A phenylalanine on a loop, beside a patch of methionines and tryptophans edged with basic residues, is the most distinctive feature of this site. The target is a bacterial TfoX N-terminal domain-containing protein, and the binder is a three-helix minibinder of 86 residues. All structures and binding effects here are computed, and only experiments could confirm them.

Target sequence: MPYNAILADQLRPFLLPRKGVTEKSMFGGIAFLINGNMCVGVWKEFLILRMDVVDTPTLLKKPGIRPMDITGKPMRGWLMVEPKGYGNDEELFPLVEQAFGYAAGLPAKSGSGSK

Starting binder: HYRRLTPEEQEQVKKDAFGFGLLLGEDIPETGEARRLEDELSRAFEILEAGEADGDNHKRIAILAREVRDLKRESLEYYDAVMRAQ

Predicted starting complex, target first:
């Protein structure tokens, strides 16, 4: 399943050394998780970002950023970034850091421990 | 017996499968069967993208994609409810 391998190769050295970060294959892409919570992904040519919902209106004003609606409708807190929105390192890494910071603050995924 | 998937149908399969994988990562109820379903669909689609798909391969993709789509829809409804309850 083709996805932007160059983008993925940029993300790996930036994220994988961090404590609690894992990479998982997904259909048509990959995802990076922090403490079991997805923070960013790569699907086809898109960078996928998980953000605090309150930040998304500001981010949607940036070139190449749009709602993530792969699931059939916009998922609140999720964004897709076209290549023109992440093709500049000065745009890419701040977005990734913001998404990481949000996800790193979420409760770690412990599964069935909570009812 | 089974017709070939159209390019639009193939694109929808990719969207449904990726969306399902995102929702699995959101602590939506996940079983070994859900993981296996995603893996089987991925392998069947690899055959199609390699240009090796026959009618049976198209049938298998259509069946798996329907199951993925149904589970994704249920999982998305759950996710939406959780997000609104925040």
């Amino acid at each position: 399943m083709p996805y932007n391998a160059i983008l993925a190769d940029q993300l790996r050295p930036f994220l994988l050394p961090r404590k609690g970060v894992t990479e998982k294959s997904m259909f048509g892409g990959i995802a990076f998780l922090i403490n079991g919570n997805m923070c960013v992904g790569v699907w086809k040519e898109f960078l996928i970002l998980r953000m605090d919902v309150v930040d998304t209106p500001t981010l949607l004003k940036k070139p190449g950023i749009r709602p993530m609606d792969i699931t059939g409708k916009p998922m609140r807190g999720w964004l897709m970034v076209e290549p023109k929105g992440y093709g500049n390192d000065e745009e890419l890494f701040p977005l990734v850091e913001q998404a990481f910071g949000y996800a790193a603050g979420l409760p770690a995924k412990s599964g069935s421990g909570s009812k | 017996h089974y017709r070939r998937l159209t390019p639009e149908e193939q694109e929808q399969v990719k969207k449904d499968a990726f969306g399902f994988g995102l929702l699995l990562g959101e602590d939506i109820p996940e079983t070994g069967e859900a993981r296996r379903l995603e893996d089987e669909l991925s392998r069947a689609f690899e055959i199609l993208e390699a240009g090796e798909a026959d009618g049976d391969n198209h049938k298998r993709i259509a069946i798996l994609a329907r199951e993925v789509r149904d589970l994704k829809r249920e999982s998305l409804e759950y996710y939406d409810a959780v997000m609104r309850a925040q």

That phenylalanine, target Phe27, initially lies against binder Ala17, Phe18, Leu41, Ser42 and Phe45. Binder Phe18, Leu22 and Tyr79 cover the hydrophobic patch, while binder Glu11, Glu26 and Asp80 pair with target Lys44, Arg50 and Lys73, respectively. Every mutation is in the binder, and each trial is compared with the template, the best design up to that point.

Trial 1 combines Leu23→Phe with Glu49→Leu and gives a poorer predicted binder. In the template, Leu23 on helix 1 rests against target Met75, and Glu49 on helix 2 only grazes target Met1. The variant cannot be placed reliably, so its contacts cannot show which mutation is responsible.

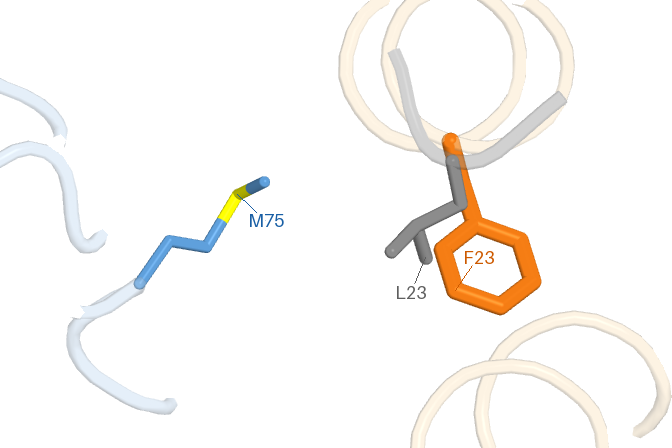
Leu23→Phe beside target Met75, with the old side chain in gray, the new one in orange and the target in blue. Dashes in these pictures mark polar contacts in a single prediction; the text counts only contacts that most of the models share.

With Glu11→Lys, Phe18→Tyr and Arg84→Tyr in trial 2, predicted binding is weaker. No dependable complex emerges, but there are two plausible costs. Lysine would face target Lys44 with a like charge, and the hydroxyl at binder position 18 would enter a nonpolar site formed by target Met26, Phe27, Trp43 and Ile70. Binder Arg84 has only a glancing contact with target Arg76 to lose.

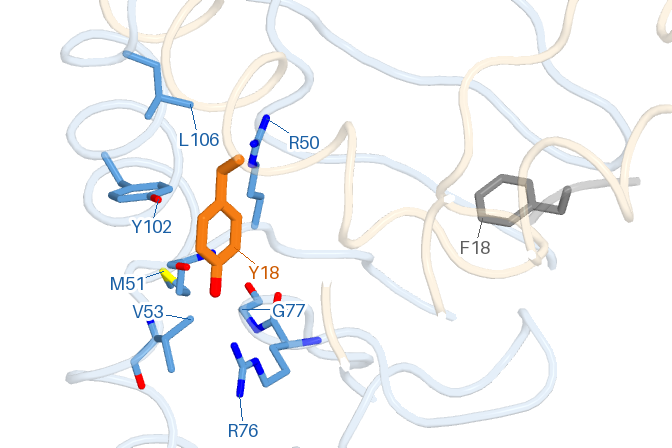
Phe18→Tyr overlaid on the template's pose, with target residues including Arg50, Met51 and Arg76.

Trial 3, carrying Glu11→Asn, Glu49→Ile and Lys72→Arg, underperforms in silico. Neutral asparagine cannot keep the salt bridge to target Lys44, and arginine may not reproduce the hydrogen bond from binder Lys72 to the backbone of target Thr71. The variant's position is uncertain, and none of these mutations is tested alone.

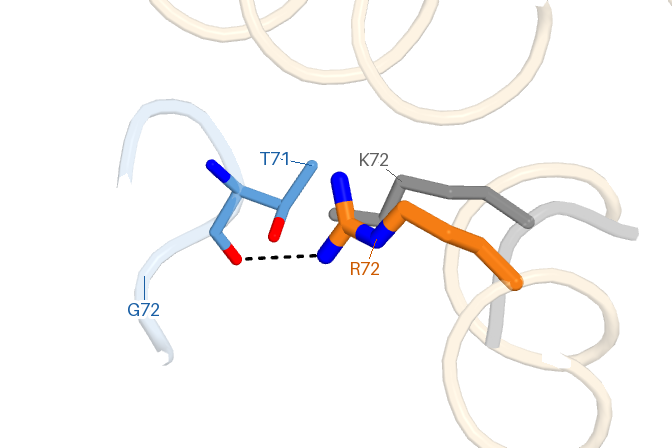
Lys72→Arg with target Thr71 and Gly72.

In trial 4, Gly21→Val lowers predicted affinity. This helix 1 glycine lies just within reach of target Met26. A branched side chain may crowd that close approach, although the variant yields no trustworthy structure to check.

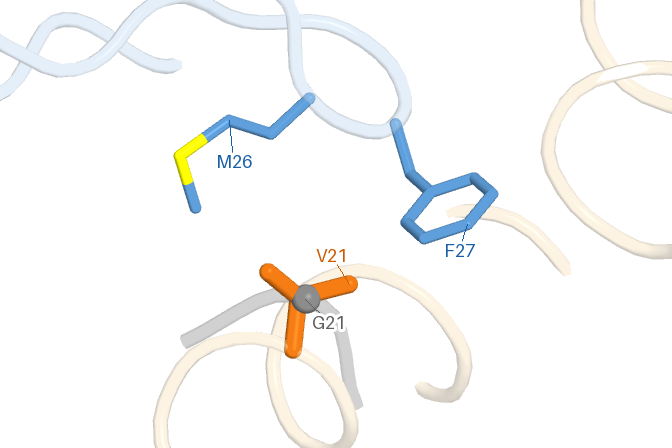
Gly21→Val near target Met26 and Phe27.

Leu22→Tyr, in trial 5, is predicted to be damaging. The leucine nestles among target Met26, Met38, Met68 and Trp78, and with tyrosine the binder finds no clear placement. The pocket probably suits a compact aliphatic group better than a long ring with a polar tip.

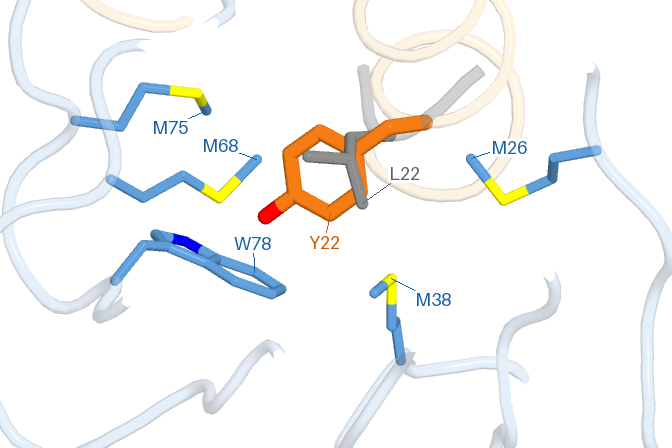
Leu22→Tyr among target Met26, Met38, Met68, Met75 and Trp78.

Trial 6 introduces Phe18→Leu, Leu22→Pro and Tyr79→Thr, and predicted binding is weaker. The complex is unresolved, but all three mutations alter residues covering the hydrophobic patch. Proline probably distorts helix 1, and threonine seems too short to replace binder Tyr79, which leans on target Met75 and hydrogen-bonds to target Trp78 and the Arg76 backbone.

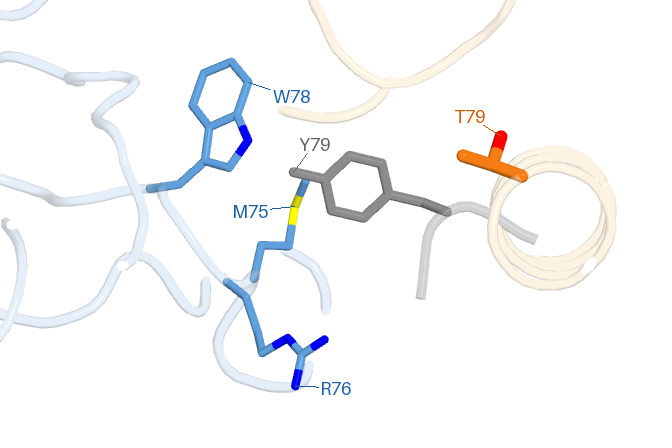
Tyr79→Thr overlaid on the template's pose, with target Met75, Arg76 and Trp78.

Gly21→Phe and Tyr79→Glu make trial 7 a poorer predicted binder. One adds a large ring where the binder approaches target Met26, and the other puts a charge where an aromatic ring covers target Met75. Either could explain why no convincing binding arrangement is found.

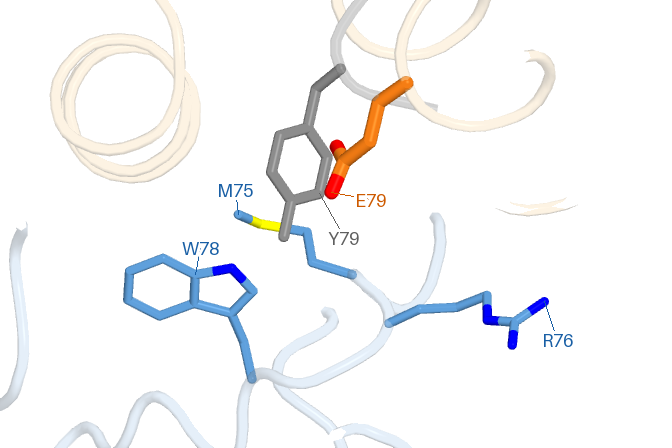
Tyr79→Glu with target Met75, Arg76 and Trp78.

Trial 8 tests Leu41→Pro, and predicted affinity is lower. The leucine is part of the wall around target Phe27. Proline lacks the backbone hydrogen that a helix needs, so it may bend helix 2 as well as remove that contact. The variant has no settled pose, and the starting design remains the template.

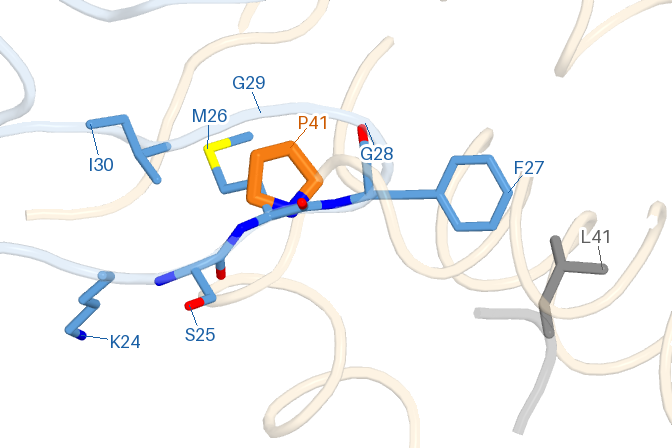
Leu41→Pro overlaid on the template's pose, with target Lys24 through Ile30.

Trial 9 pairs Glu30→His with Glu38→Leu and is a far better predicted binder. On helix 2, Glu38 scarcely reaches target Phe27, whereas leucine settles against the ring. Binder Phe18 also gains target Gly29 and Ile30, while binder Leu22 loses target Met68. Position 30, in a binder loop, has no lasting target contact before or after. Replacing a charge beside the target's ring with a nonpolar side chain is therefore the likelier cause, though it is not isolated. Both mutations enter the template.

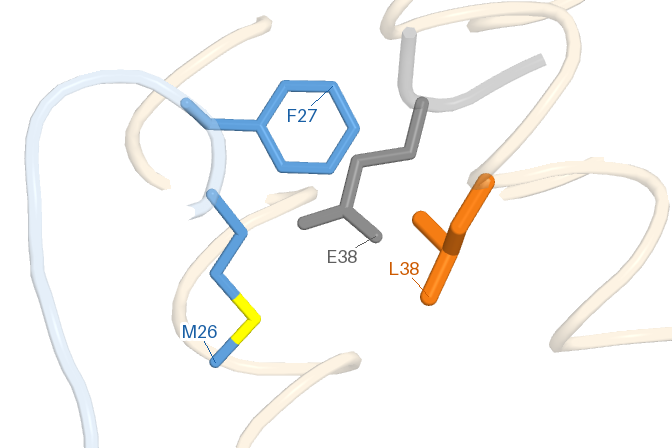
Glu38→Leu beside target Met26 and Phe27.

In trial 10, Gly19→Thr and Arg84→Gln are predicted to be tolerated, with no clear gain or loss. Threonine brushes target Met68 and Met75 as well as Ile70 and Thr71, which the glycine already skims, and glutamine just reaches target Arg76. These contacts seem too light to matter, and neither mutation is kept.

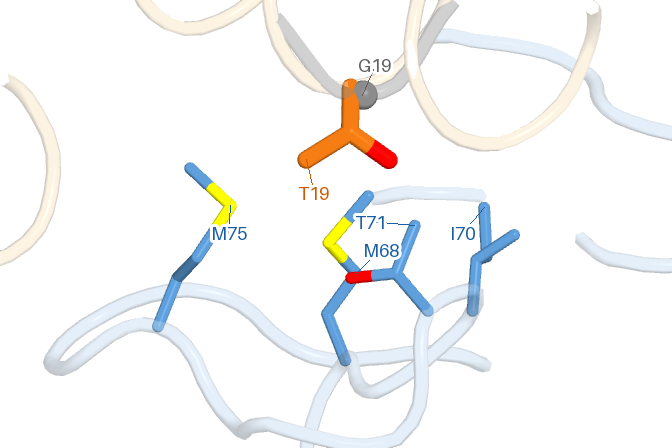
Gly19→Thr with target Met68, Ile70, Thr71 and Met75.

Phe20→Gln, Leu22→Phe and Glu26→Met, in trial 11, make predicted binding much weaker. Methionine cannot replace the salt bridge from binder Glu26 to target Arg50, and a ring at binder position 22 may fit poorly, as suspected in trial 5. Binder Phe20 has no steady partner on the target. Without a reliable model of the complex, these effects cannot be separated.

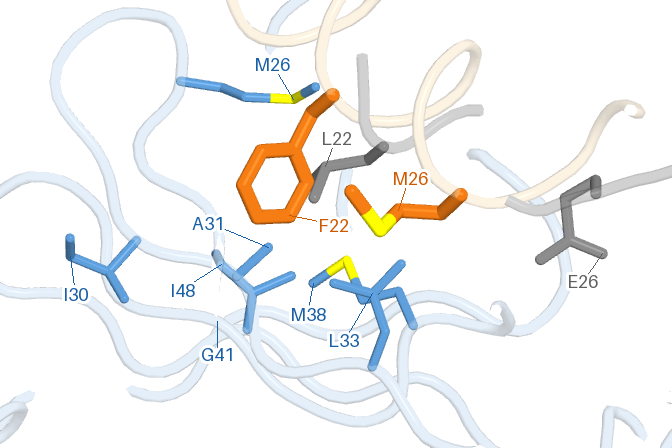
Leu22→Phe and Glu26→Met, with target residues including Met26, Leu33, Met38 and Ile48.

Trial 12 brings Phe18→Val with Asp39→Gln and underperforms badly in silico. Valine keeps target Trp43 and Ile70 and meets Phe27, but loses the ring's reach to target Met26, Gly29 and Ile30. Binder Leu38 also parts from target Phe27, and binder Tyr79 from target Met75. Since binder position 39 makes no steady target contact either way, the missing ring is the probable cause.

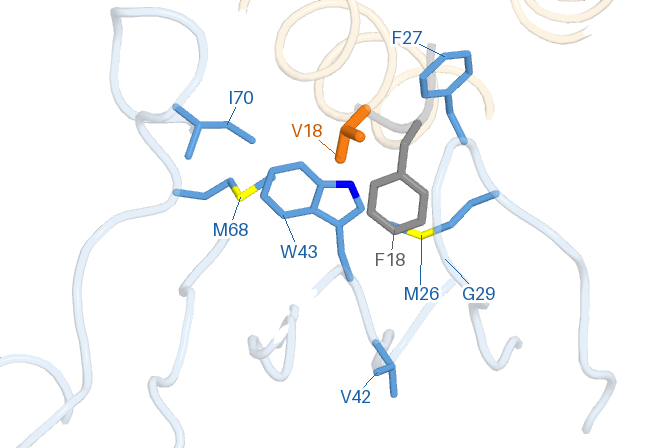
Phe18→Val, with target residues including Met26, Phe27, Gly29, Trp43 and Ile70.

Leu38→Phe, in trial 13, leaves predicted affinity about the same. The ring keeps target Phe27 and adds Met26, and binder Leu22 and Leu23 gain some packing, but the salt bridge from binder Glu11 to target Lys44 is lost. Either hydrophobic side chain appears to serve, and the template keeps leucine.

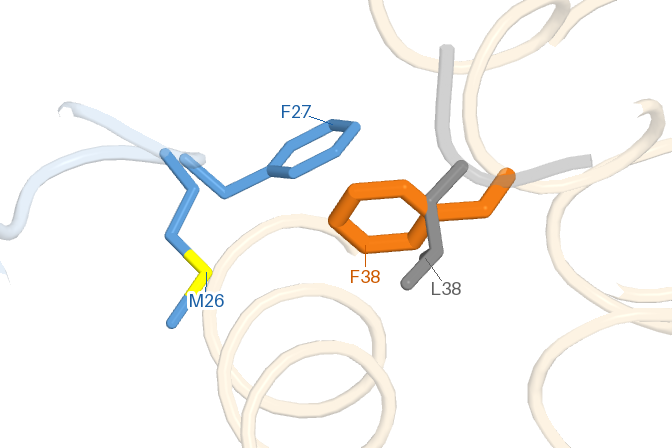
Leu38→Phe beside target Met26 and Phe27.

Trial 14 makes Leu23→Phe alone, and it outperforms the template in silico. Leucine only skims target Met75 in this template, whereas the ring lies against target Met68, Thr71, Met75 and Trp78, plausibly filling spare space along the flexible methionines. Phe23 is carried forward. The different result in trial 1 may reflect the accompanying Glu49→Leu or the earlier template.

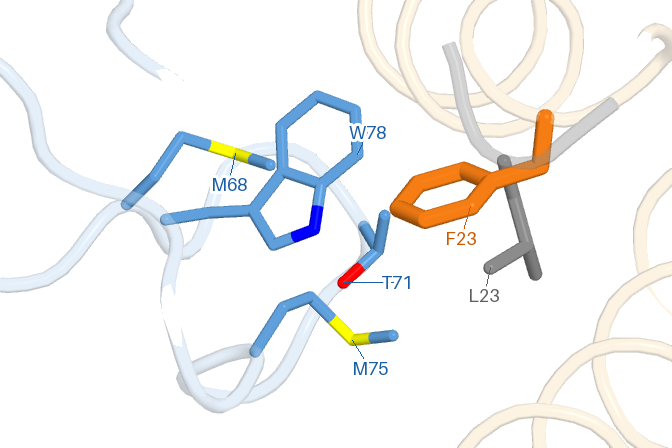
Leu23→Phe among target Met68, Thr71, Met75 and Trp78.

With Gly25→Gln in trial 15, predicted affinity is far lower. At the end of helix 1, glycine lightly touches target Gly36 and Lys109, and glutamine makes similarly faint contact with target Asn37 and Lys109. Meanwhile binder Phe23 loses target Met68 and Thr71, and binder Phe18 loses target Ile48. Here the new side chain seems to disturb the helix's fit without finding a partner, and it is not kept.

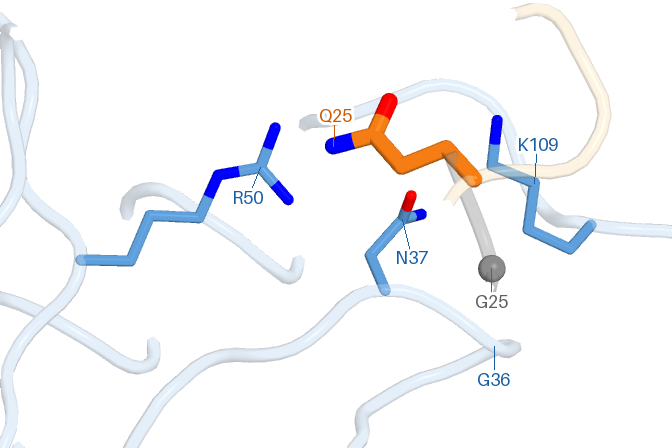
Gly25→Gln near target Gly36, Asn37, Arg50 and Lys109.

Trial 16 combines Glu8→Ala, Phe23→Leu and Gly25→Gln, and is predicted to be advantageous. Binder Gln25 now lies against target Met38 and Trp78 and hydrogen-bonds to target Arg50 and the Met38 backbone, while its own backbone bonds to target Arg50 and Lys109. Binder Leu23 retains only target Met75, but binder Leu22 regains target Met68 and binder Glu26 gains a hydrogen bond to target Trp78.

Binder position 8 has no steady target contact, so the contrast with trial 15 suggests that the smaller residue at 23 lets glutamine settle into place. A contribution from Ala8 cannot be excluded. All three mutations are kept.

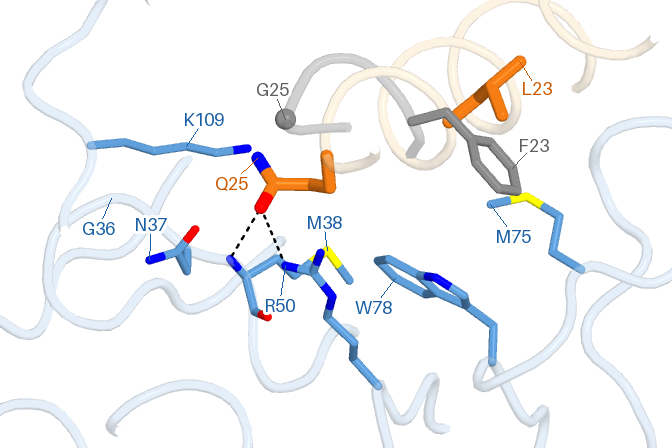
Gly25→Gln and Phe23→Leu, with the earlier binder overlaid on the new pose and target residues including Met38, Arg50, Met75, Trp78 and Lys109.

The design from trial 16 is the best overall and a far better predicted binder than the start. It differs from the start by Glu8→Ala, Gly25→Gln, Glu30→His and Glu38→Leu.

Final binder: HYRRLTPAEQEQVKKDAFGFGLLLQEDIPHTGEARRLLDELSRAFEILEAGEADGDNHKRIAILAREVRDLKRESLEYYDAVMRAQ

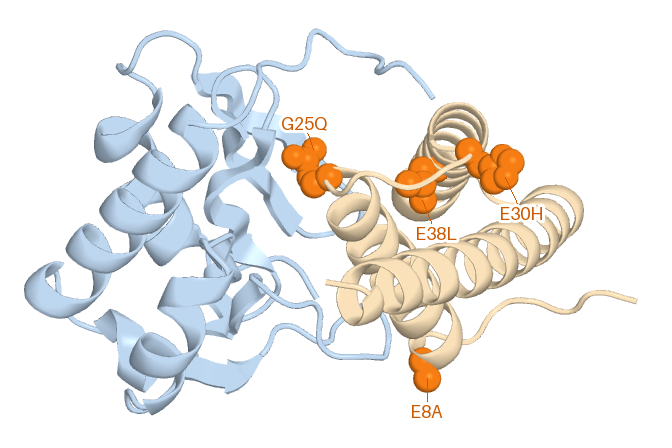
The final complex, with the target in pale blue, the binder in pale orange and the side chains that differ from the start as orange spheres.

The predictions favor a binder that surrounds target Phe27 with uncharged, mostly hydrophobic side chains: Ala17, Leu41, Ser42, Phe45, and leucine or phenylalanine at 38. Over the methionine and tryptophan patch, they favor binder Phe18, Leu22 and Tyr79. Acidic residues at binder positions 11, 26 and 80 complement the basic rim, although no trial isolates their value.

Binder positions 23 and 25 are best chosen together. Phenylalanine with glycine does well in silico, and leucine with a hydrogen-bonding glutamine does better, at least alongside Ala8, but phenylalanine with glutamine does poorly. The predictions also discourage added bulk at binder position 21, aromatic rings at 22 and proline within the interface helices.